The binder covers a surface of the bacterial 3-oxoacyl-[acyl-carrier-protein] reductase FabG made up of a β-strand, the loops at its ends and the largely nonpolar helix faces on either side. The binder is a 77-residue miniprotein that starts with a loop and a strand running along this surface and a helix resting beside them. All structures here are computed, and the effects of sequence changes are inferred from them rather than measured.

Target sequence: MDAFGRLDFAHNNAGTFAPGLITGLDEAEWHRVIAVNLTGVFLCMKYELPHLIESRGAIVNTSSVWGLIGGAGQSVYTASKHGVAGLTRSAAAEYGPQGVRVNAVGPGPIQTGMAANAPADKIEAVVSRTTMGRVAAASEVGEAVAWLCSSGSSFITGTVLPVDGGCLAS

Starting binder, the current lead at the outset: SSRILEYPPVRLPGGFRQSKIYDVVEEGNAYVFLYNAEPDEDDVEIARAIAAVLFGVKPEELEVEVRPDRVIIRPRR

In silico complex, binder last:
Amino acid sequence: MDAFGRLDFAHNNAGTFAPGLITGLDEAEWHRVIAVNLTGVFLCMKYELPHLIESRGAIVNTSSVWGLIGGAGQSVYTASKHGVAGLTRSAAAEYGPQGVRVNAVGPGPIQTGMAANAPADKIEAVVSRTTMGRVAAASEVGEAVAWLCSSGSSFITGTVLPVDGGCLAS
Amino acid sequence: SSRILEYPPVRLPGGFRQSKIYDVVEEGNAYVFLYNAEPDEDDVEIARAIAAVLFGVKPEELEVEVRPDRVIIRPRR
Repeated sequence: MDAFGRLDFAHNNAGTFAPGLITGLDEAEWHRVIAVNLTGVFLCMKYELPHLIESRGAIVNTSSVWGLIGGAGQSVYTASKHGVAGLTRSAAAEYGPQGVRVNAVGPGPIQTGMAANAPADKIEAVVSRTTMGRVAAASEVGEAVAWLCSSGSSFITGTVLPVDGGCLAS
Repeated sequence: SSRILEYPPVRLPGGFRQSKIYDVVEEGNAYVFLYNAEPDEDDVEIARAIAAVLFGVKPEELEVEVRPDRVIIRPRR
């Protein structure tokens, strides 16, 4: 934490991926995704927690539905996001006694700029994973993050909250 | 290529920090960390630590260039 203020809440939102089958995945891509998605979250929490202990604040990490289940062709992403879920639980257990809550969101498909040019069959495949028949707006994930930081979730720590339009319900 | 996921800023009472979403790409002999907002000093130190892992060196052995939307990191020499 720098000299410009206190820290009450943090949202750690690193994300990159490398698709491919395990037998064909370049090891350099494995290391890159782990470094960004998992090591990056660890480092964020390492720097944030001393300040959040003082403020009795909260952390929200960004995991994924792939932090809760697995998918073919997504091995390193899945591993990294499961690792984020594990870090979330460990930090919640470790810092709960000092009043710090640590949770994660597990987003499903989210509307991004890259999706604007996707073929219709790829869009339908993504949408069909939801029971709601659409991808989320980024603001819908942001609202979940805000809630997990707020007093409305004061007894919630150590969880991964799916924001997935029902992907995991069926 | 990879793109940074976009989430809107969250407004809460007190001090709130949303770590900037980033990706890491390899360009030549460097790793380039891409940000959706201007990186601050903490972002740069985290990027340096990640790059140290990726290069297999100590953070002090890295050269860092900061730009408005990215941090470029390469070994000294």

Substitutions always refer to the binder, and target residues are marked as such.

Carrying Y7E, F16K and Y22R, the binder is predicted to bind more weakly than the current lead. In the lead, Y7 lies against target N13, I110 and V141, F16 against target F9 and H11, and Y22 against target A14 and V36. The mutant cannot be placed reliably. Trading aromatic rings for charges on these mostly nonpolar patches is a plausible cause, though the substitutions cannot be separated.

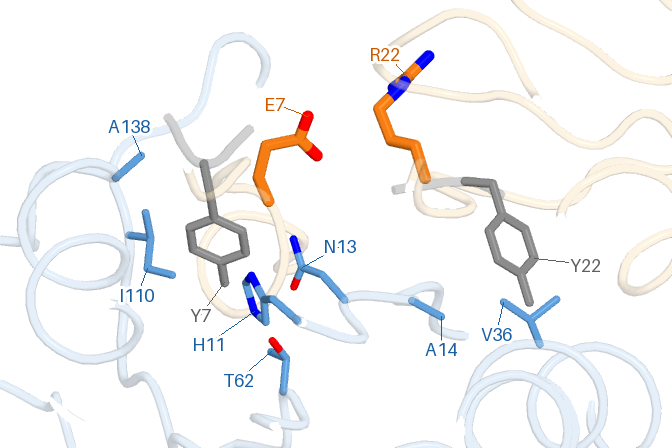
Y7E and Y22R laid onto the lead's pose near target N13, A14, V36 and I110, with old side chains gray, new ones orange and target residues blue. Only one of the repeated predictions is pictured each time, with dashes for its possible hydrogen bonds; the discussion ignores those that don't recur across predictions.

R17E, D23N and A49Y together greatly weaken predicted binding. In the lead, R17 pairs its backbone with target F9 and H11, D23 hydrogen-bonds to target T16 and forms a salt bridge with target R32, and A49 sits against target L43. No dependable pose emerges, so the reversed charge, the lost charge and the added bulk all remain suspects.

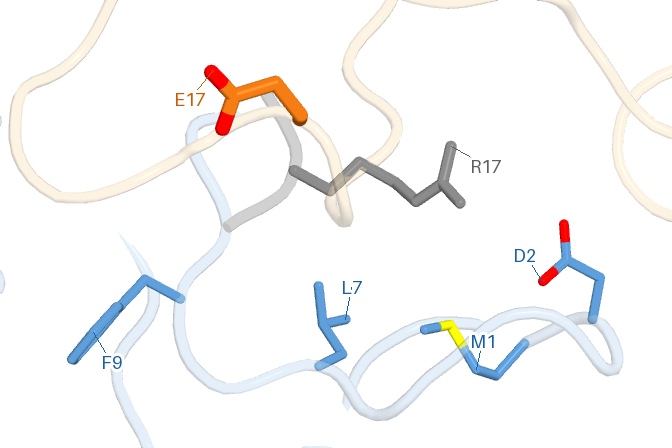
R17E laid onto the lead's pose near target M1, D2, L7 and F9.

Swapping in S2Y, F16M and D23E is expected to leave binding about the same. Y2 hydrogen-bonds to target T16 through backbone, M16 keeps target F9 but loses H11, and E23 holds no lasting contact. The pose shifts: binder G15 loses its bonds to target D8, while binder Y7 gains bonds to target H11 and T62. Gains may offset losses, and the lead is retained.

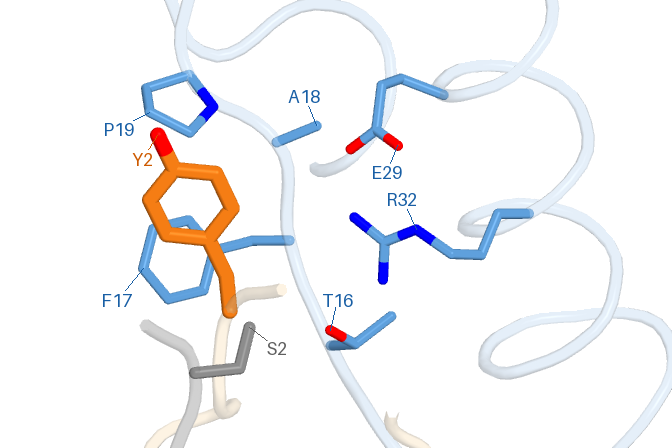
S2Y near target T16, F17, A18 and P19.

With L5T, G14R and G15E, the binder is probably weaker than the current lead. L5 and G14 only graze the target, but the G15 backbone hydrogen-bonds to target D8 and F9. The mutant's placement is uncertain. Glycine allows backbone angles that other residues resist, so replacing the pair may distort this loop.

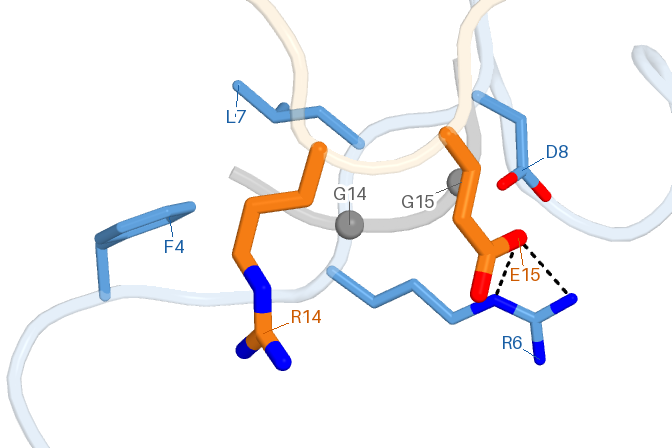
G15E and G14R near target F4, R6, L7 and D8.

E26R leaves predicted binding essentially unchanged. Neither side chain engages the target consistently, which may be why reversing the charge matters so little. Binder A49 slips off target L43 at no evident cost, and the substitution is not kept.

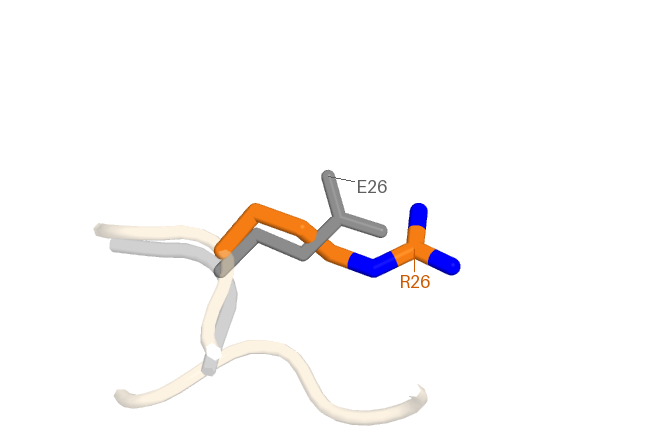
E26R, with no target residue close enough to be drawn.

Swapping in V10L, F16G and D23R is expected to give a much weaker binder. In the lead, V10 fits against target G142, V145 and A146. With no trustworthy pose for the mutant, the causes are conjecture: leucine may crowd that spot, glycine removes the ring lying on target F9, and R23 would face the like charge of target R32.

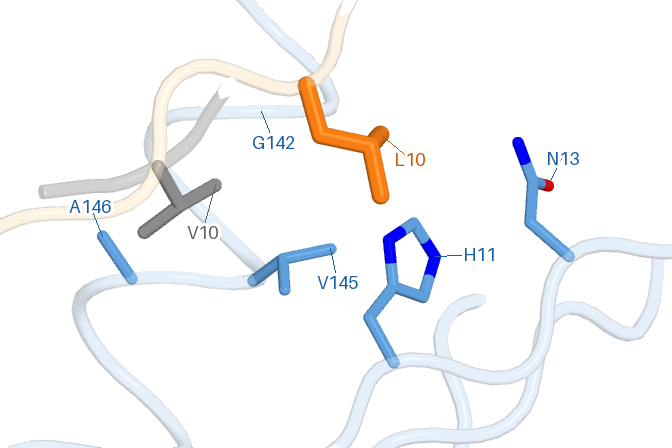
V10L laid onto the lead's pose near target G142, V145 and A146.

Carrying R3L, G14P and G15I, the binder is predicted to be weaker than the current lead. The lead's R3 rests on target M114, and its glycine pair runs past target D8. The mutant finds no clear position on the target. Rigid proline and branched isoleucine could both restrict the loop.

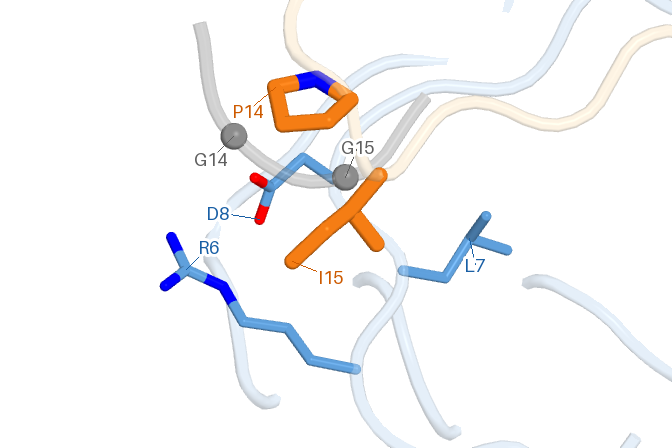
G15I and G14P near target R6, L7 and D8.

R3E, G14K and G15A weaken modelled binding. The same contacts with target M114, D8 and F9 are at stake, and again the pose is unresolved. Even a mutant with small alanine at 15 fares poorly, hinting that the glycines matter, although neither is changed alone.

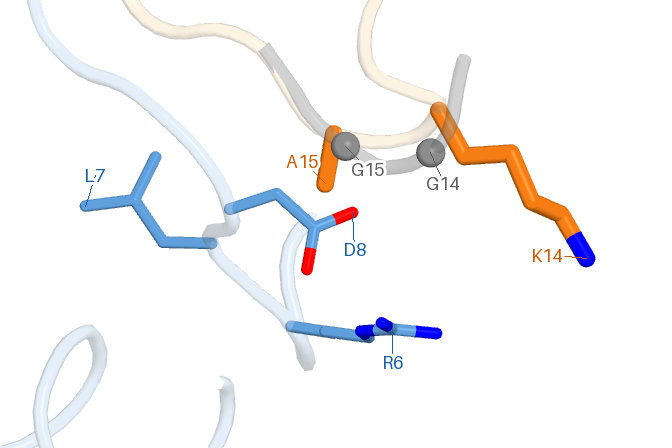
G15A and G14K near target R6, L7 and D8.

Swapping in I4E, E45K and I46V is expected to make a stronger binder. Position 4 stays free of the target, and V46 keeps isoleucine's contacts with target C44 and Y47. Where E45 had no regular partner, K45 lies against target Y47. Lysine's long hydrocarbon stem suits an aromatic face, though its share of the gain is not isolated. All three substitutions enter the current lead.

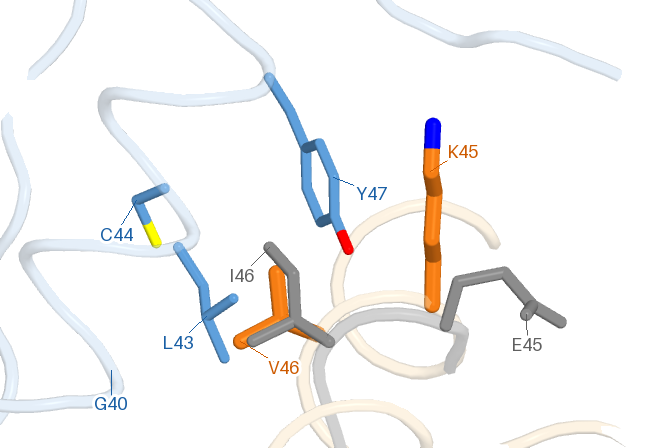
I46V and E45K near target G40, L43, C44 and Y47.

Carrying D42V, the binder is predicted to bind more tightly than the current lead. Aspartate made no lasting contact, whereas valine nestles against target F4 and Y47. A nonpolar group between these rings apparently outweighs losing the backbone bond from binder V24 to target R32 and the contact of binder L54 with target A35. D42V is carried forward.

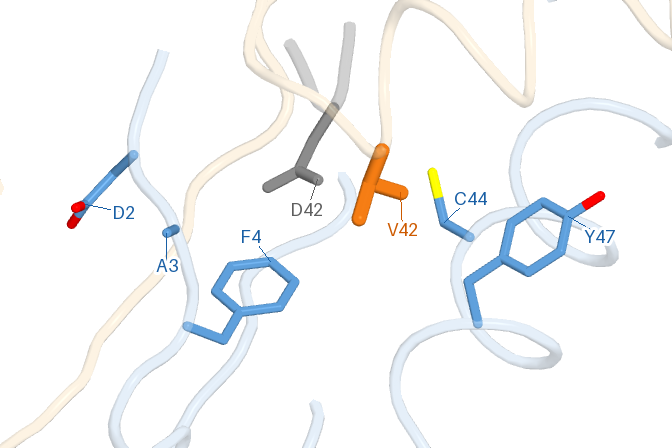
D42V near target A3, F4, C44 and Y47.

I21V, E38R and D40A sharply weaken predicted binding. V21 touches target A14 as isoleucine did, position 38 stays out of contact, and A40 gives up only a glancing touch on target F4. A few contacts even return elsewhere, so the interface does not explain a drop this large.

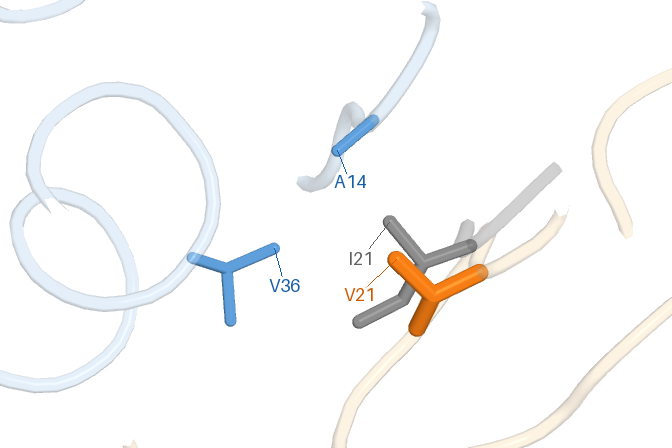
I21V near target A14 and V36.

Swapping in G15P, R17A and K45E is expected to leave a far weaker binder. P15 preserves backbone pairing with target D8 and F9. In the current lead, R17 also lies across target F4 and L7 and forms a salt bridge with target E48, but alanine keeps only the backbone bonds. E45 hardly reaches target Y47. The lost side-chain contacts are a likely cause, though proline may contribute.

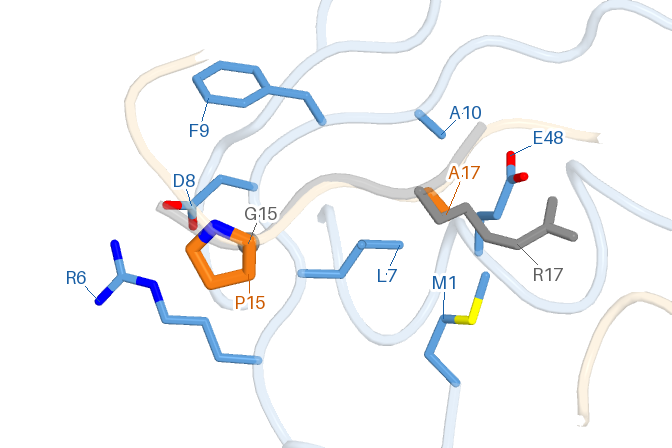
R17A and G15P near target R6, L7, D8, F9 and E48.

With K20L, I21L and N29D, the binder is probably stronger than the current lead. L20 meets target N13, which lysine did not, and D29 stays clear of the target. L21 moves from target A14 to V36 and pairs its backbone with target G15. Binder S19 and Y22 gain backbone bonds to target N13 and T16, while D23 loses its bond to T16. Longer backbone pairing plausibly explains the gain, and all three substitutions join the lead.

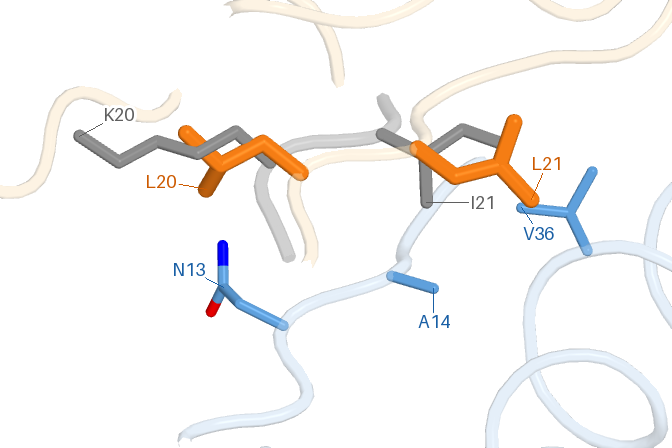
I21L and K20L near target N13, A14 and V36.

D23N greatly weakens predicted binding. The salt bridge to target R32 becomes an ordinary hydrogen bond, and binder I50 loses target T39. Since asparagine is nearly the same shape as aspartate, the missing charge is the likely cause. The earlier D23E mutant lost the bridge without a net penalty, but it kept the charge and had other changes and a shifted pose.

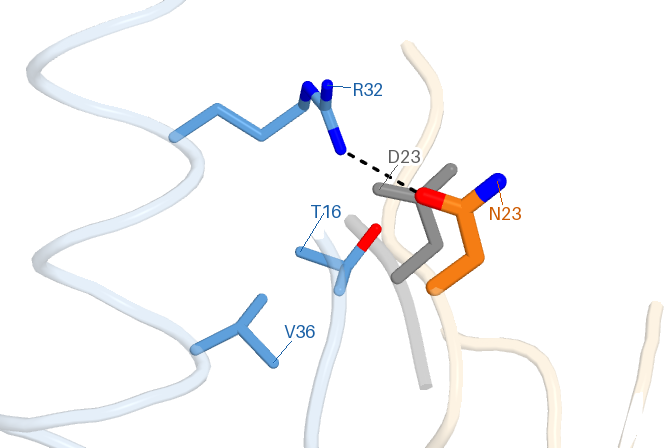
D23N near target T16, R32 and V36.

Swapping in R11K is expected to leave an about equally good binder. Arginine has no stable partner, and lysine only brushes target A146. Small gains and losses elsewhere seem to cancel, so the lead keeps R11.

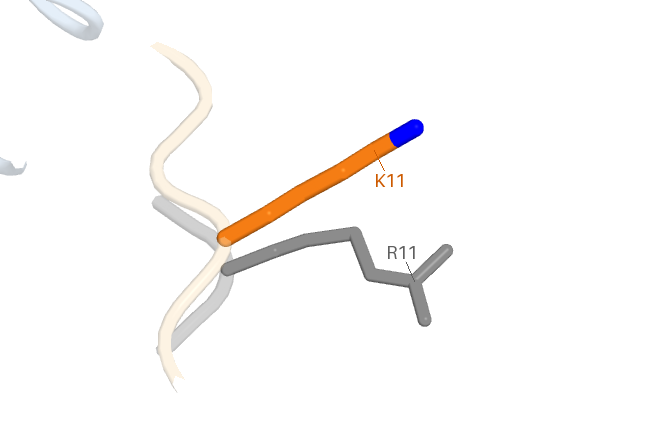
R11K, with no target residue close enough to be drawn.

Carrying D40E, the binder is predicted to be weaker than the current lead. Aspartate's faint contact with target F4 disappears. Binder R17 also loses target L7 and A10, and binder L20 loses target N13, although other contacts form around positions 21 to 24. The cost may be indirect, with the longer side chain changing how the binder sits.

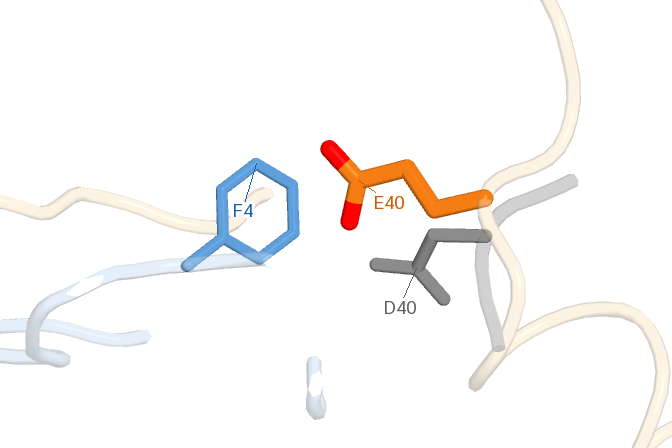
D40E near target F4.

E4W, L21V and K45M strongly weaken modelled binding. W4 reaches target G113, and M45 keeps target Y47 while adding M1. V21, however, falls back onto target A14, losing V36 and the backbone bond to target G15, and the neighboring contacts of binder L20 and Y22 go too. Like isoleucine, valine branches close to the backbone and may not suit the longer pairing, though it is not tested alone.

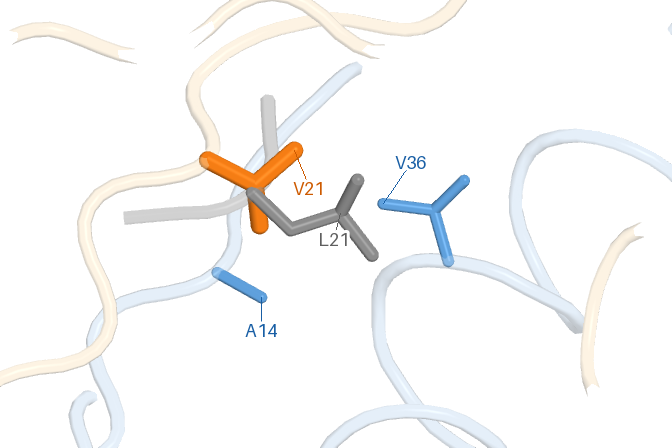
L21V near target A14 and V36.

Swapping in L12M, L20I and D23P is expected to leave a much weaker binder. M12 retains leucine's contacts with target F9, A146 and C149, but I20 only skims target N13, and P23 cannot form the salt bridge to target R32. The pose shifts, and binder Y22 loses its backbone bond to target T16. The damage appears to center on positions 20 to 23.

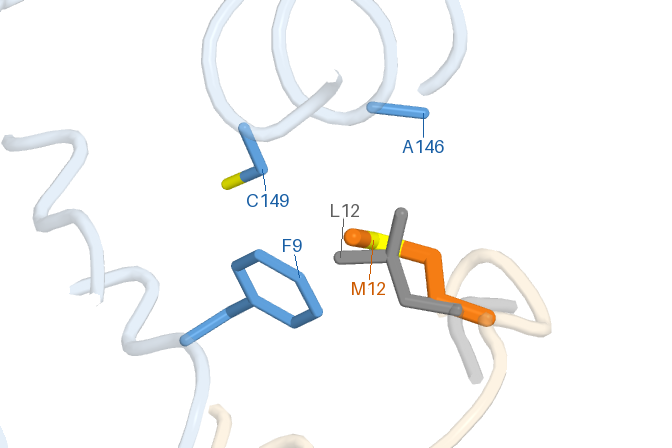
L12M near target F9, A146 and C149.

The best design overall carries I4E, K20L, I21L, N29D, D42V, E45K and I46V. It has a confidently modelled interface and is predicted to bind far better than the starting binder.

Final sequence: SSRELEYPPVRLPGGFRQSLLYDVVEEGDAYVFLYNAEPDEVDVKVARAIAAVLFGVKPEELEVEVRPDRVIIRPRR

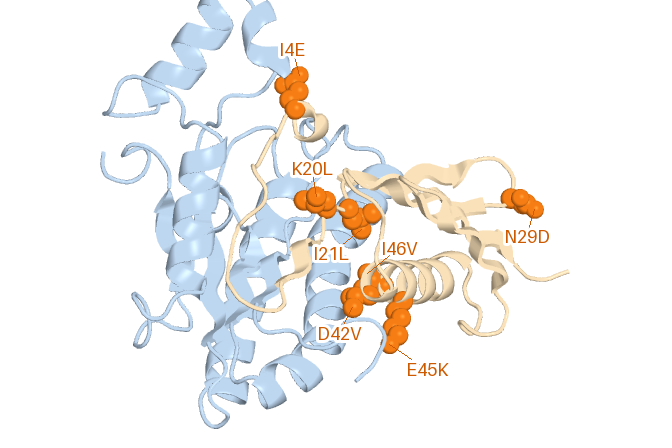
The final complex, with the target pale blue, the binder pale orange and side chains that differ from the start as orange spheres.

The predictions favor a binder whose backbone, from G15 to Y22, hydrogen-bonds along target residues 8 to 16. The favored form has glycines at 14 and 15 and leucines at 20 and 21. Two binder charges meet opposite ones, R17 at target E48 and D23 at target R32, with the clearer evidence for D23.

Elsewhere the models favor nonpolar contact. Binder Y7, V10 and L12 cover target I110 and the helix from A138 to C149, and binder F16 lies on target F9, where methionine appears tolerable. On the binder's helix, V42 fits against target F4 and Y47, the stem of K45 lies on target Y47, and V46, A49 and I50 cover the target helix around L43. Positions 11 and 26 tolerate the changes tried.

The predictions argue most directly against asparagine at 23, glutamate at 40 and aspartate at 42. On the weaker evidence of combined substitutions, they also disfavor charges in place of the interface aromatics, replacing R17 or the glycine pair, and β-branched residues at 20 or 21.